The target is an archaeal tRNA (cytidine(56)-2'-O)-methyltransferase, or possibly one domain of it: MKKIEIFRINHRKKRDPRLTTHLCLAARAFGASAVYYSGERDLQLEKSVNDVTKHWGGPFKIKFIPKERSFVKNYRGTKIHLTMYGEPFNKKLIPLRATRYPLLIIVGGPKVPPWIYSICDYNLSVTSQPHSEVSALAVFLHELQSGKELNKQFKGGKLKIVPQKSGKKMVRQIPFK

The starting design is a 66-residue minibinder: RYKVAEDAKRLNDADQAEWIALRNRLYDELPEELLLDEDVDDNPPWQAVQRVLHAYAAERIPGLPR

Predicted starting complex, target first:
Amino acid sequence: MKKIEIFRINHRKKRDPRLTTHLCLAARAFGASAVYYSGERDLQLEKSVNDVTKHWGGPFKIKFIPKERSFVKNYRGTKIHLTMYGEPFNKKLIPLRATRYPLLIIVGGPKVPPWIYSICDYNLSVTSQPHSEVSALAVFLHELQSGKELNKQFKGGKLKIVPQKSGKKMVRQIPFK
Amino acid sequence: RYKVAEDAKRLNDADQAEWIALRNRLYDELPEELLLDEDVDDNPPWQAVQRVLHAYAAERIPGLPR
Repeated sequence: MKKIEIFRINHRKKRDPRLTTHLCLAARAFGASAVYYSGERDLQLEKSVNDVTKHWGGPFKIKFIPKERSFVKNYRGTKIHLTMYGEPFNKKLIPLRATRYPLLIIVGGPKVPPWIYSICDYNLSVTSQPHSEVSALAVFLHELQSGKELNKQFKGGKLKIVPQKSGKKMVRQIPFK
Repeated sequence: RYKVAEDAKRLNDADQAEWIALRNRLYDELPEELLLDEDVDDNPPWQAVQRVLHAYAAERIPGLPR
């Protein structure tokens, strides 16, 4: 099974809760199995993300990492840093799609420490234009998986969308106990 | 402390991909407890893995010592 995990560095509880929440939702929706984060422990963030998994299905996890350098340095997988300063990711897709799993995709704010650039196997840009780490992650995940993640089925959810040519339809499933 | 990983980026794309595959195979052979150590650089099995990885790069990058 192809295991894709995300590490969001330096989460700030008061300044980033919306951004990190959206990153976790995108990670889940586009085929990643986990988000790890460092910085400030944020139990409300964890609850919000876990509630989405409860209602819409999983598996998916979020986990706080207190010792970020040890975690990243010793991760048993290919390490990919998404940064506007990196090489264009589209020129690396062949080796990236051929690499052995698991993958760790590292995203961060504007002050990414130099050791991240050094330890990651790839430093890659999703365009060199300013934009959000959420959009970078979504585009990267979609291209990495050749769009196959769009058809992923989620287990154990209480809610399911029934696609319509027009209008909205959602059904409520019986919760697991 | 990150010199081996930095030097590996000087490999061409194919050799870098092979270097990463080699590292991941070598890491699979290390005990998980060893890899959780915050100061892994003082660890002899880790140092042995780093020497193998450096030797791979040094054979393929002109002028890289050792």

The target site combines basic residues, including Lys73, Arg76 and Lys92, with a stretch running from Ser118 to Tyr122. The binder meets it mainly through its first two helices and the long loop after them. All structures here are predicted, and each effect reflects a computed assessment of the interface rather than a measurement. Each round edits the template, meaning the best design so far.

## Round 1: Ile20, Pro31 and Asp41

What do I20T, P31D and D41E do together?

They are expected to reduce affinity sharply. In the template, Ile20 on helix 2 rests against the target's Thr78, Asp121 and Tyr122. In the loop, the Pro31 backbone hydrogen-bonds to target Arg76, and Asp41 pairs with target Lys73. Threonine offers less nonpolar surface, but the variant cannot be placed reliably, so the cause is uncertain.

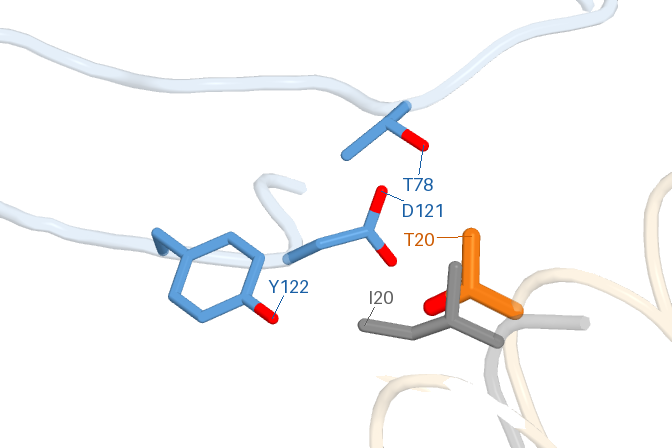
I20T beside target Thr78, Asp121 and Tyr122, with the old side chain gray, the new one orange and target residues blue. Throughout, dashed lines are the polar contacts of just the one model drawn; the text goes by what most predictions agree on, which may be fewer bonds.

## Round 2: Ala5 and Val52

How does the design respond to A5E and V52K?

Predicted affinity is essentially unchanged, and the template stays. Position 5 on helix 1 only grazes target Ser118 and Ile119 with either side chain, while position 52 on helix 3 makes no lasting contact.

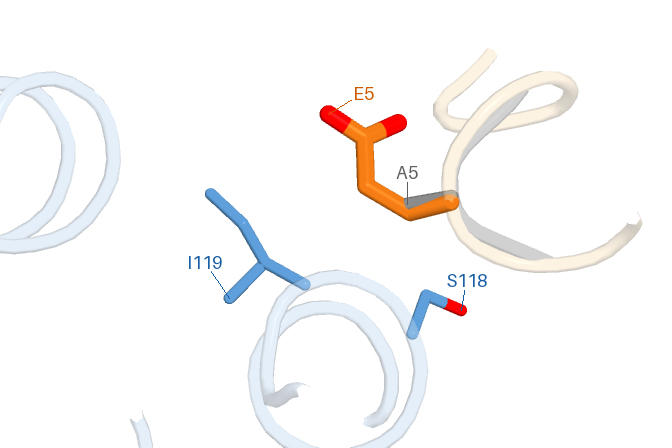
A5E beside target Ser118 and Ile119.

## Round 3: Ala17 and Asn24

What follows from A17E and N24H on helix 2?

This pair is expected to reduce affinity. Binder Ala17 brushes target Tyr122, and Asn24 lies against target Gly77. A histidine ring may fit poorly there, though the variant has no dependable placement to confirm it.

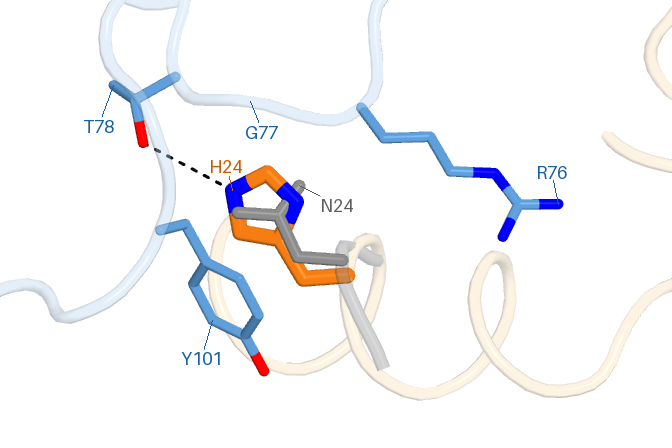
N24H near target Arg76, Gly77, Thr78 and Tyr101.

## Round 4: Gln16, Arg23 and Leu35

What about Q16V, R23Y and L35S?

A large reduction in affinity is expected. On helix 2, Gln16 hydrogen-bonds to the backbone of target Asp121, while Arg23 pairs with that residue's charge and bonds to the target's Gly77 backbone. Loop residue Leu35 leans on target Asn74 and Arg76. Valine cannot replace the amide, nor tyrosine the charge, which may explain why no clear binding arrangement emerges.

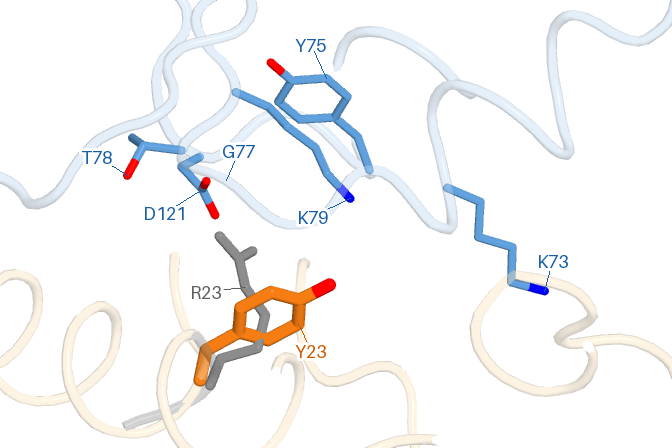
R23Y, overlaid on the earlier pose, near target Gly77, Lys79 and Asp121.

## Round 5: Ala5 and Glu32

What happens when A5E comes with E32P?

The combination is expected to enhance affinity and becomes the template. Glu5 now settles against target Ile119, while Pro32 gives up a faint contact with target Arg76. A backbone hydrogen bond to target Asn74 passes from binder Leu35 to Leu36, and binder Tyr2 and Leu36 gain contacts with target Lys73. Since A5E brings no gain alongside V52K, proline may help by shaping the loop, but it is never tested alone.

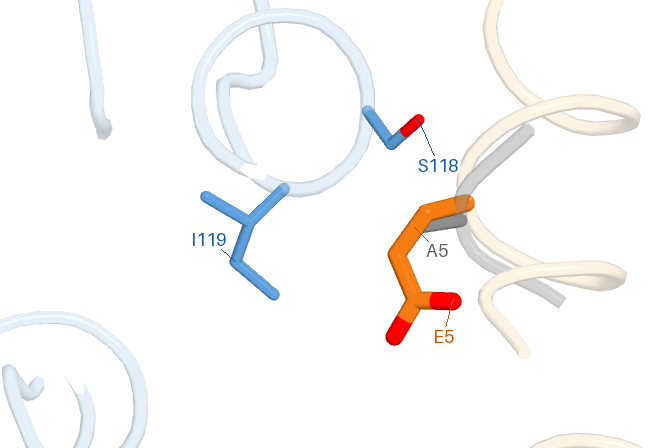
A5E with target Ser118 and Ile119.

## Round 6: Asp13, Val40 and Asp41

Where do D13E, V40G and D41E lead?

They are expected to reduce affinity greatly. On helix 2, position 13 loses its salt bridge to target Lys92. In the loop, position 41 lets go of target Arg69 and Lys73. Glutamate keeps aspartate's charge but reaches farther, perhaps misplacing it, and Gly40 may loosen the loop.

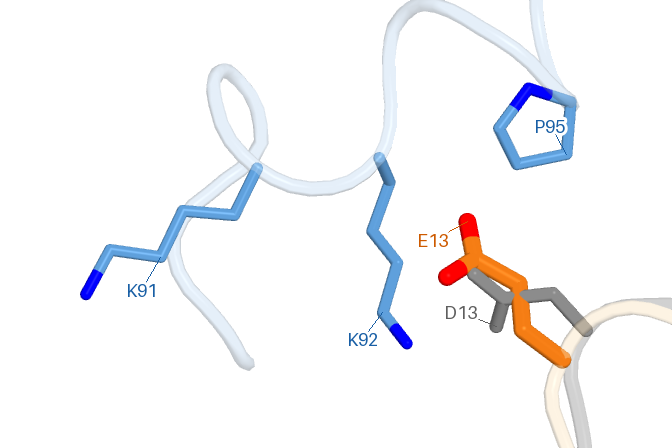
D13E near target Lys91, Lys92 and Pro95.

## Round 7: Lys9 and Ala17

How do K9W and A17E fare?

Enhanced affinity is expected, and both edits enter the template. Glu17 rests on target Pro95. On helix 1, Trp9 merely skims target Ser118, giving up lysine's hydrogen bonds to the target backbone. The binder shifts: its Glu6 pairs with target Arg69 and its Asn24 bonds to target Thr78, while its Tyr2 leaves target Lys73 and Trp115. The benefit may come from this reseating as a whole.

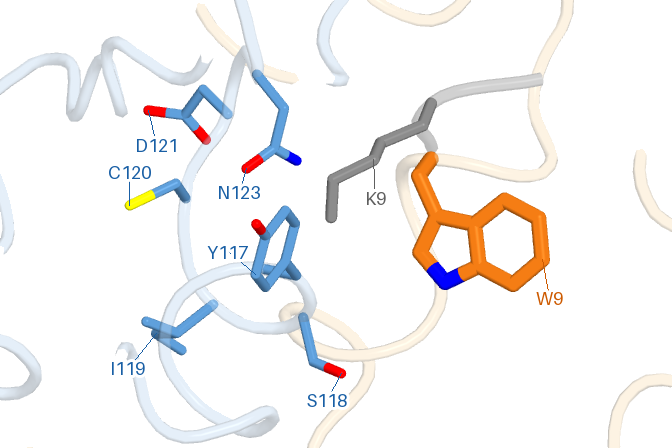
K9W near target Tyr117, Ser118 and Cys120.

## Round 8: Leu35, Asp41 and Pro65

What is the effect of L35D, D41E and P65R?

These loop edits are expected to enhance affinity, and all are carried forward. Asp35 hydrogen-bonds to target Asn74, which leucine only brushes. Nearby, binder Asp37 trades hydrogen bonds to target Ser70 and Asn74 for a salt bridge with target Arg69. Positions 41 and 65 have no stable contact before or after, so a small acid suiting this polar, basic patch is a plausible but unproven explanation.

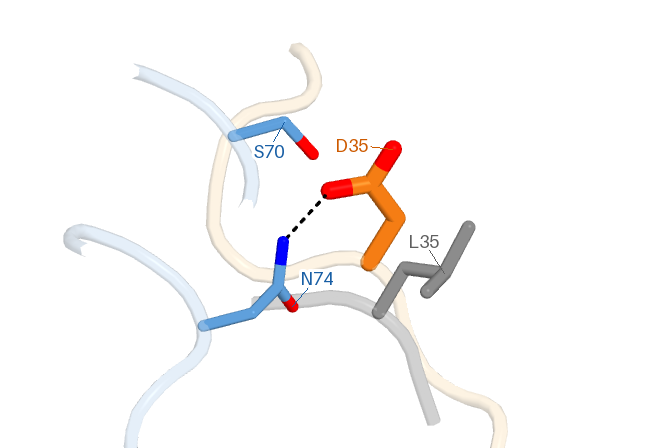
L35D beside target Ser70 and Asn74.

## Round 9: Pro31 and Asp35

How does the loop take P31Y and D35Y?

Affinity is expected to drop steeply. The template's Pro31 backbone bonds to target Arg76, and its Asp35 to target Asn74. Bulky rings may disturb this arrangement, although the variant's position is too uncertain to tell.

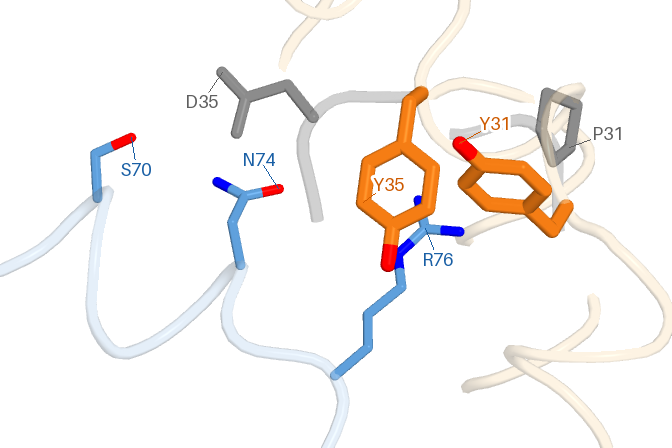
D35Y and P31Y, overlaid on the earlier pose, near target Ser70, Asn74 and Arg76.

## Round 10: Glu17 and Asn24

What comes of E17L and N24E?

They are expected to reduce affinity substantially. Leu17 still touches target Pro95. Glu24 leaves target Gly77 and Thr78 and engages Thr99, Arg100 and Tyr101, forming a salt bridge with the arginine. The binder moves, and its Arg23 loses the bond to target Gly77. The new contacts may draw helix 2 out of a better position.

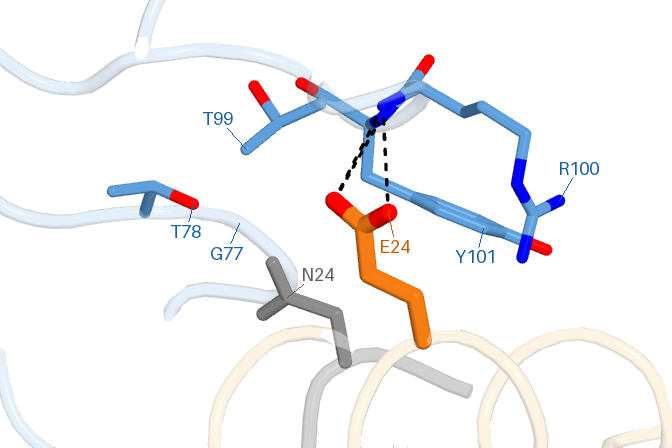
N24E among target Gly77, Thr78, Thr99, Arg100 and Tyr101.

## Round 11: Glu6, Pro31 and Pro32

What if E6L, P31E and P32R are combined?

Much lower affinity is predicted, with no trustworthy placement. In the current template, Glu6 on helix 1 forms a salt bridge with target Lys73, which leucine cannot make. Replacing both prolines may also slacken the loop beside target Arg76.

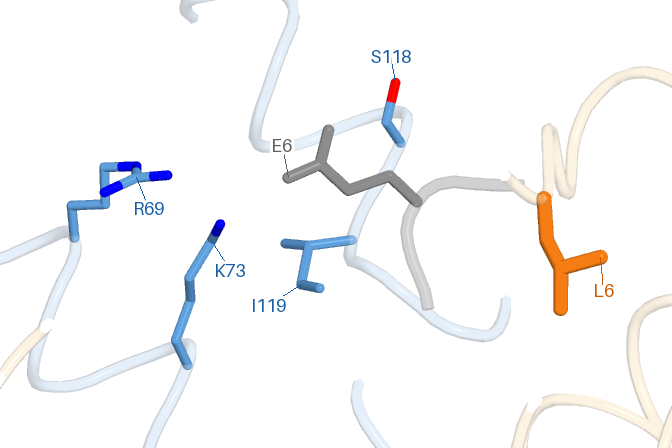
E6L, overlaid on the earlier pose, near target Arg69 and Lys73.

## Round 12: Glu6 and Leu36

How do E6Q and L36N compare with the template?

The pair is expected to reduce affinity markedly. Neutral Gln6 loses the salt bridge to target Lys73, and Asn36 loses leucine's packing and backbone bond with target Asn74. The binder shifts, and its Asp35 turns from target Asn74 to Arg76. Either the missing charge or the rearranged loop could be responsible.

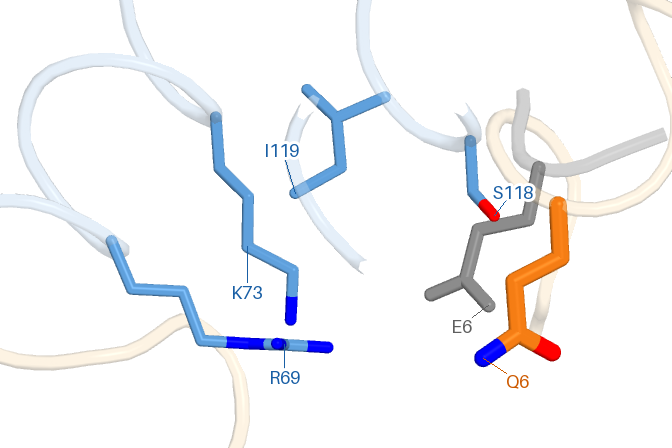
E6Q near target Arg69, Lys73, Ser118 and Ile119.

## Round 13: Glu6 and Gln16

What do E6I and Q16M bring?

They bring a large expected reduction in affinity, and the complex is left unresolved. Nonpolar side chains cannot reproduce Glu6's pairing with target Lys73 or Gln16's bond to the target's Asp121 backbone, so both losses may contribute.

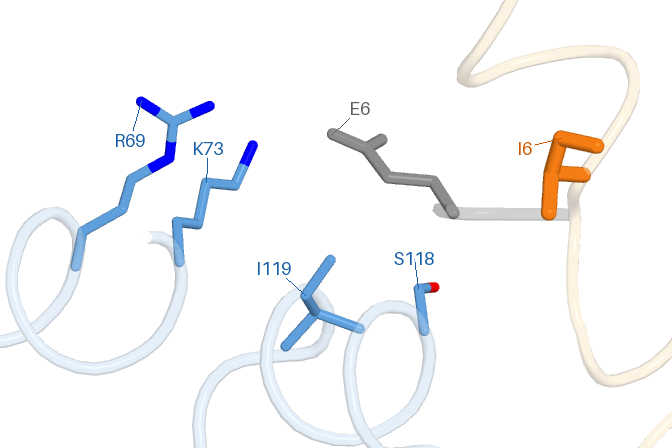
E6I, overlaid on the earlier pose, near target Arg69 and Lys73.

## Round 14: Asp35 and Asp37

What happens with D35S and D37Q?

These edits are expected to reduce affinity strongly. Ser35 bonds to target Arg76 in place of Asn74. Gln37 loses aspartate's salt bridges to target Arg69 and Lys73, and as the binder shifts, its Glu6 also leaves that lysine. This suggests the loop needs negative charge here.

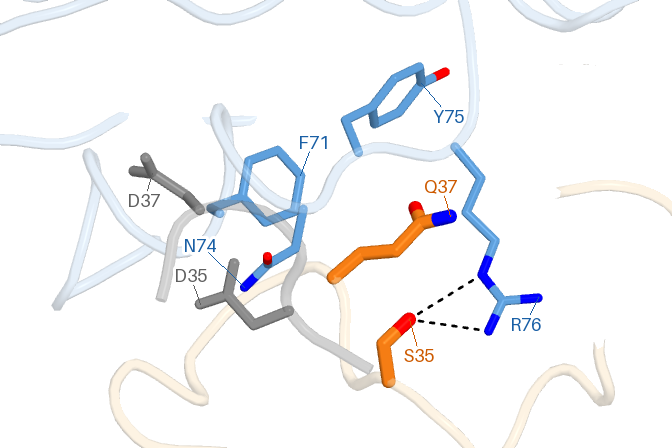
D37Q and D35S, with the old binder overlaid on the new pose, near target Phe71, Asn74 and Arg76.

## Round 15: Glu5 and Asp13

How do E5K and D13E play out?

Predicted affinity falls considerably. Lys5 loses a light touch on target Ser118 and Ile119, while Glu13 keeps the salt bridge to target Lys92. The binder moves, parting its Glu6 from target Lys73 and its Asp37 from target Arg69. Contacts at the edited positions do little to explain so large a loss.

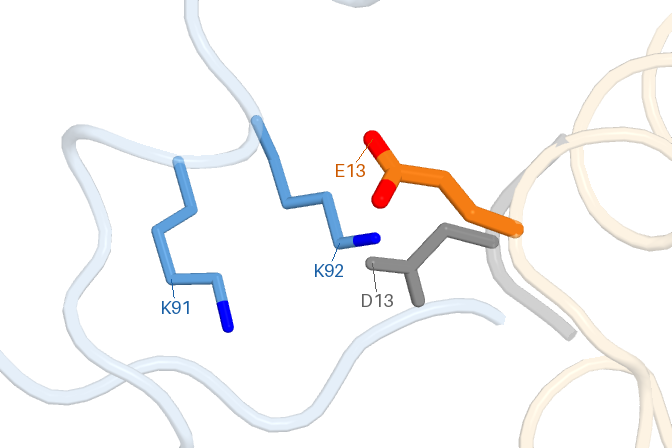
D13E beside target Lys91 and Lys92.

## Round 16: Asn24, Leu34 and Asp37

What results from N24R, L34V and D37N?

The set is expected to reduce affinity severely, and no reliable fit appears. In the template, Asn24 bonds to target Thr78, the Leu34 backbone to target Arg76, and Asp37 to target Arg69 and Lys73. Adding a positive charge while removing a negative one probably suits this basic surface poorly.

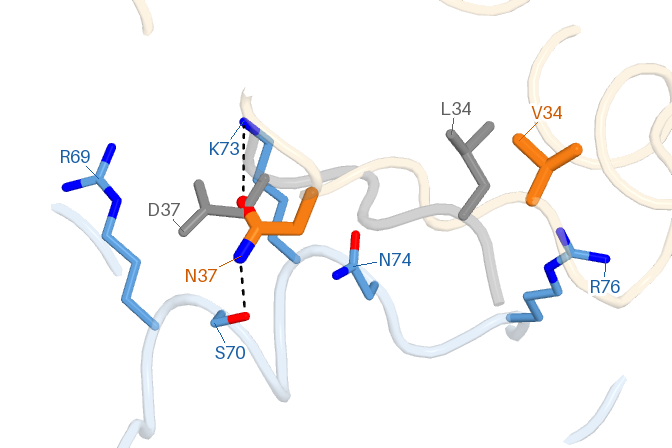
D37N and L34V near target Arg69, Lys73 and Arg76.

## Round 17: Glu6 and Ile20

What does pairing E6Q with I20T do?

A steep reduction in affinity is expected. The edits remove the charge facing target Lys73 and shrink the nonpolar side chain against target Asp121 and Tyr122. Both appear in earlier losing variants, but neither is tried alone, and this variant's contacts cannot be read with confidence.

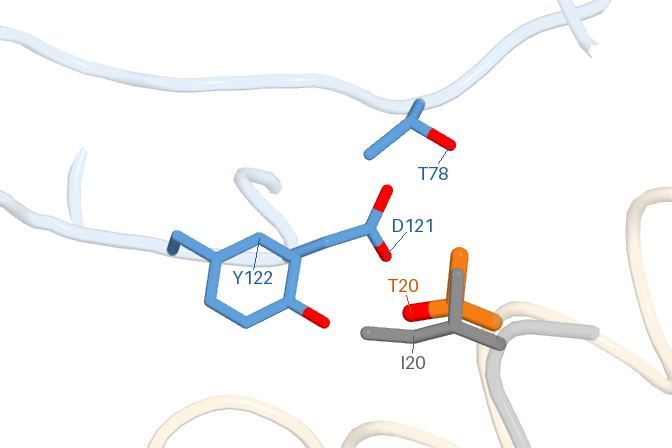
I20T beside target Thr78, Asp121 and Tyr122.

## Round 18: Pro31, Asp35 and Asp37

And P31E, D35L and D37E?

Together they are expected to reduce affinity heavily, leaving the binder without a settled position. Glu31 may loosen the backbone by target Arg76, Leu35 lacks a side-chain partner for target Asn74, and Glu37 may overreach target Arg69 and Lys73.

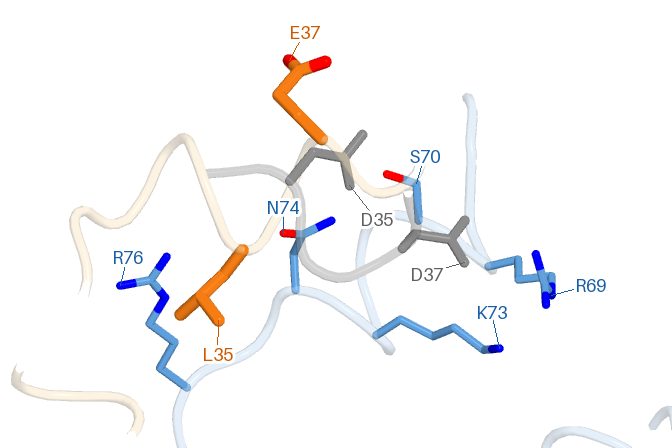
D37E and D35L, overlaid on the earlier pose, near target Arg69, Lys73 and Asn74.

## The resulting design

The best design is the round 8 template, carrying A5E, K9W, A17E, E32P, L35D, D41E and P65R. Its interface is confidently modelled, and its predicted affinity is far above that of the start.

Its sequence is: RYKVEEDAWRLNDADQEEWIALRNRLYDELPPELDLDEDVEDNPPWQAVQRVLHAYAAERIPGLRR

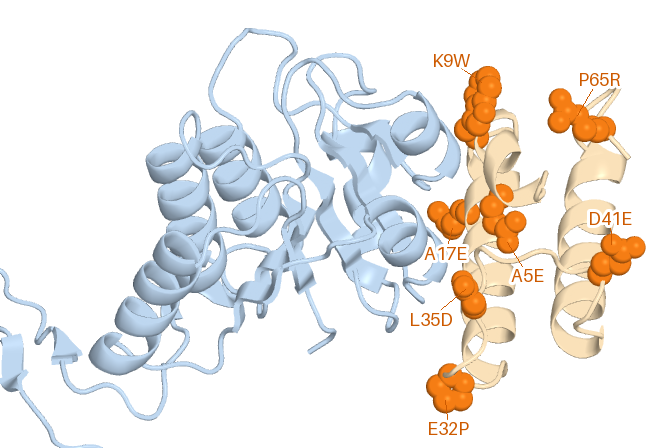
The final complex, with the target pale blue, the binder pale orange and side chains that differ from the start as orange spheres.

What does this target want from a binder?

The predictions favor acids facing its basic residues: binder Glu6 at target Lys73, Asp13 at target Lys92, and Asp37 between target Arg69 and Lys73. Along helix 2, they favor an amide at 16, a nonpolar side chain at 20 and arginine at 23 around target Asp121, with a compact amide at 24 by target Gly77 and Thr78. In the loop, the preferred design keeps Pro31 and Pro32, offers backbone hydrogen bonds to target Arg76, and meets target Asn74 with Asp35 and Leu36.

The predictions disfavor variants that neutralize binder positions 6 or 37, lengthen Asp13, put threonine at 20, enlarge Asn24, or replace Pro31 or Asp35. Because every round combines edits, these preferences are inferred from groups of changes.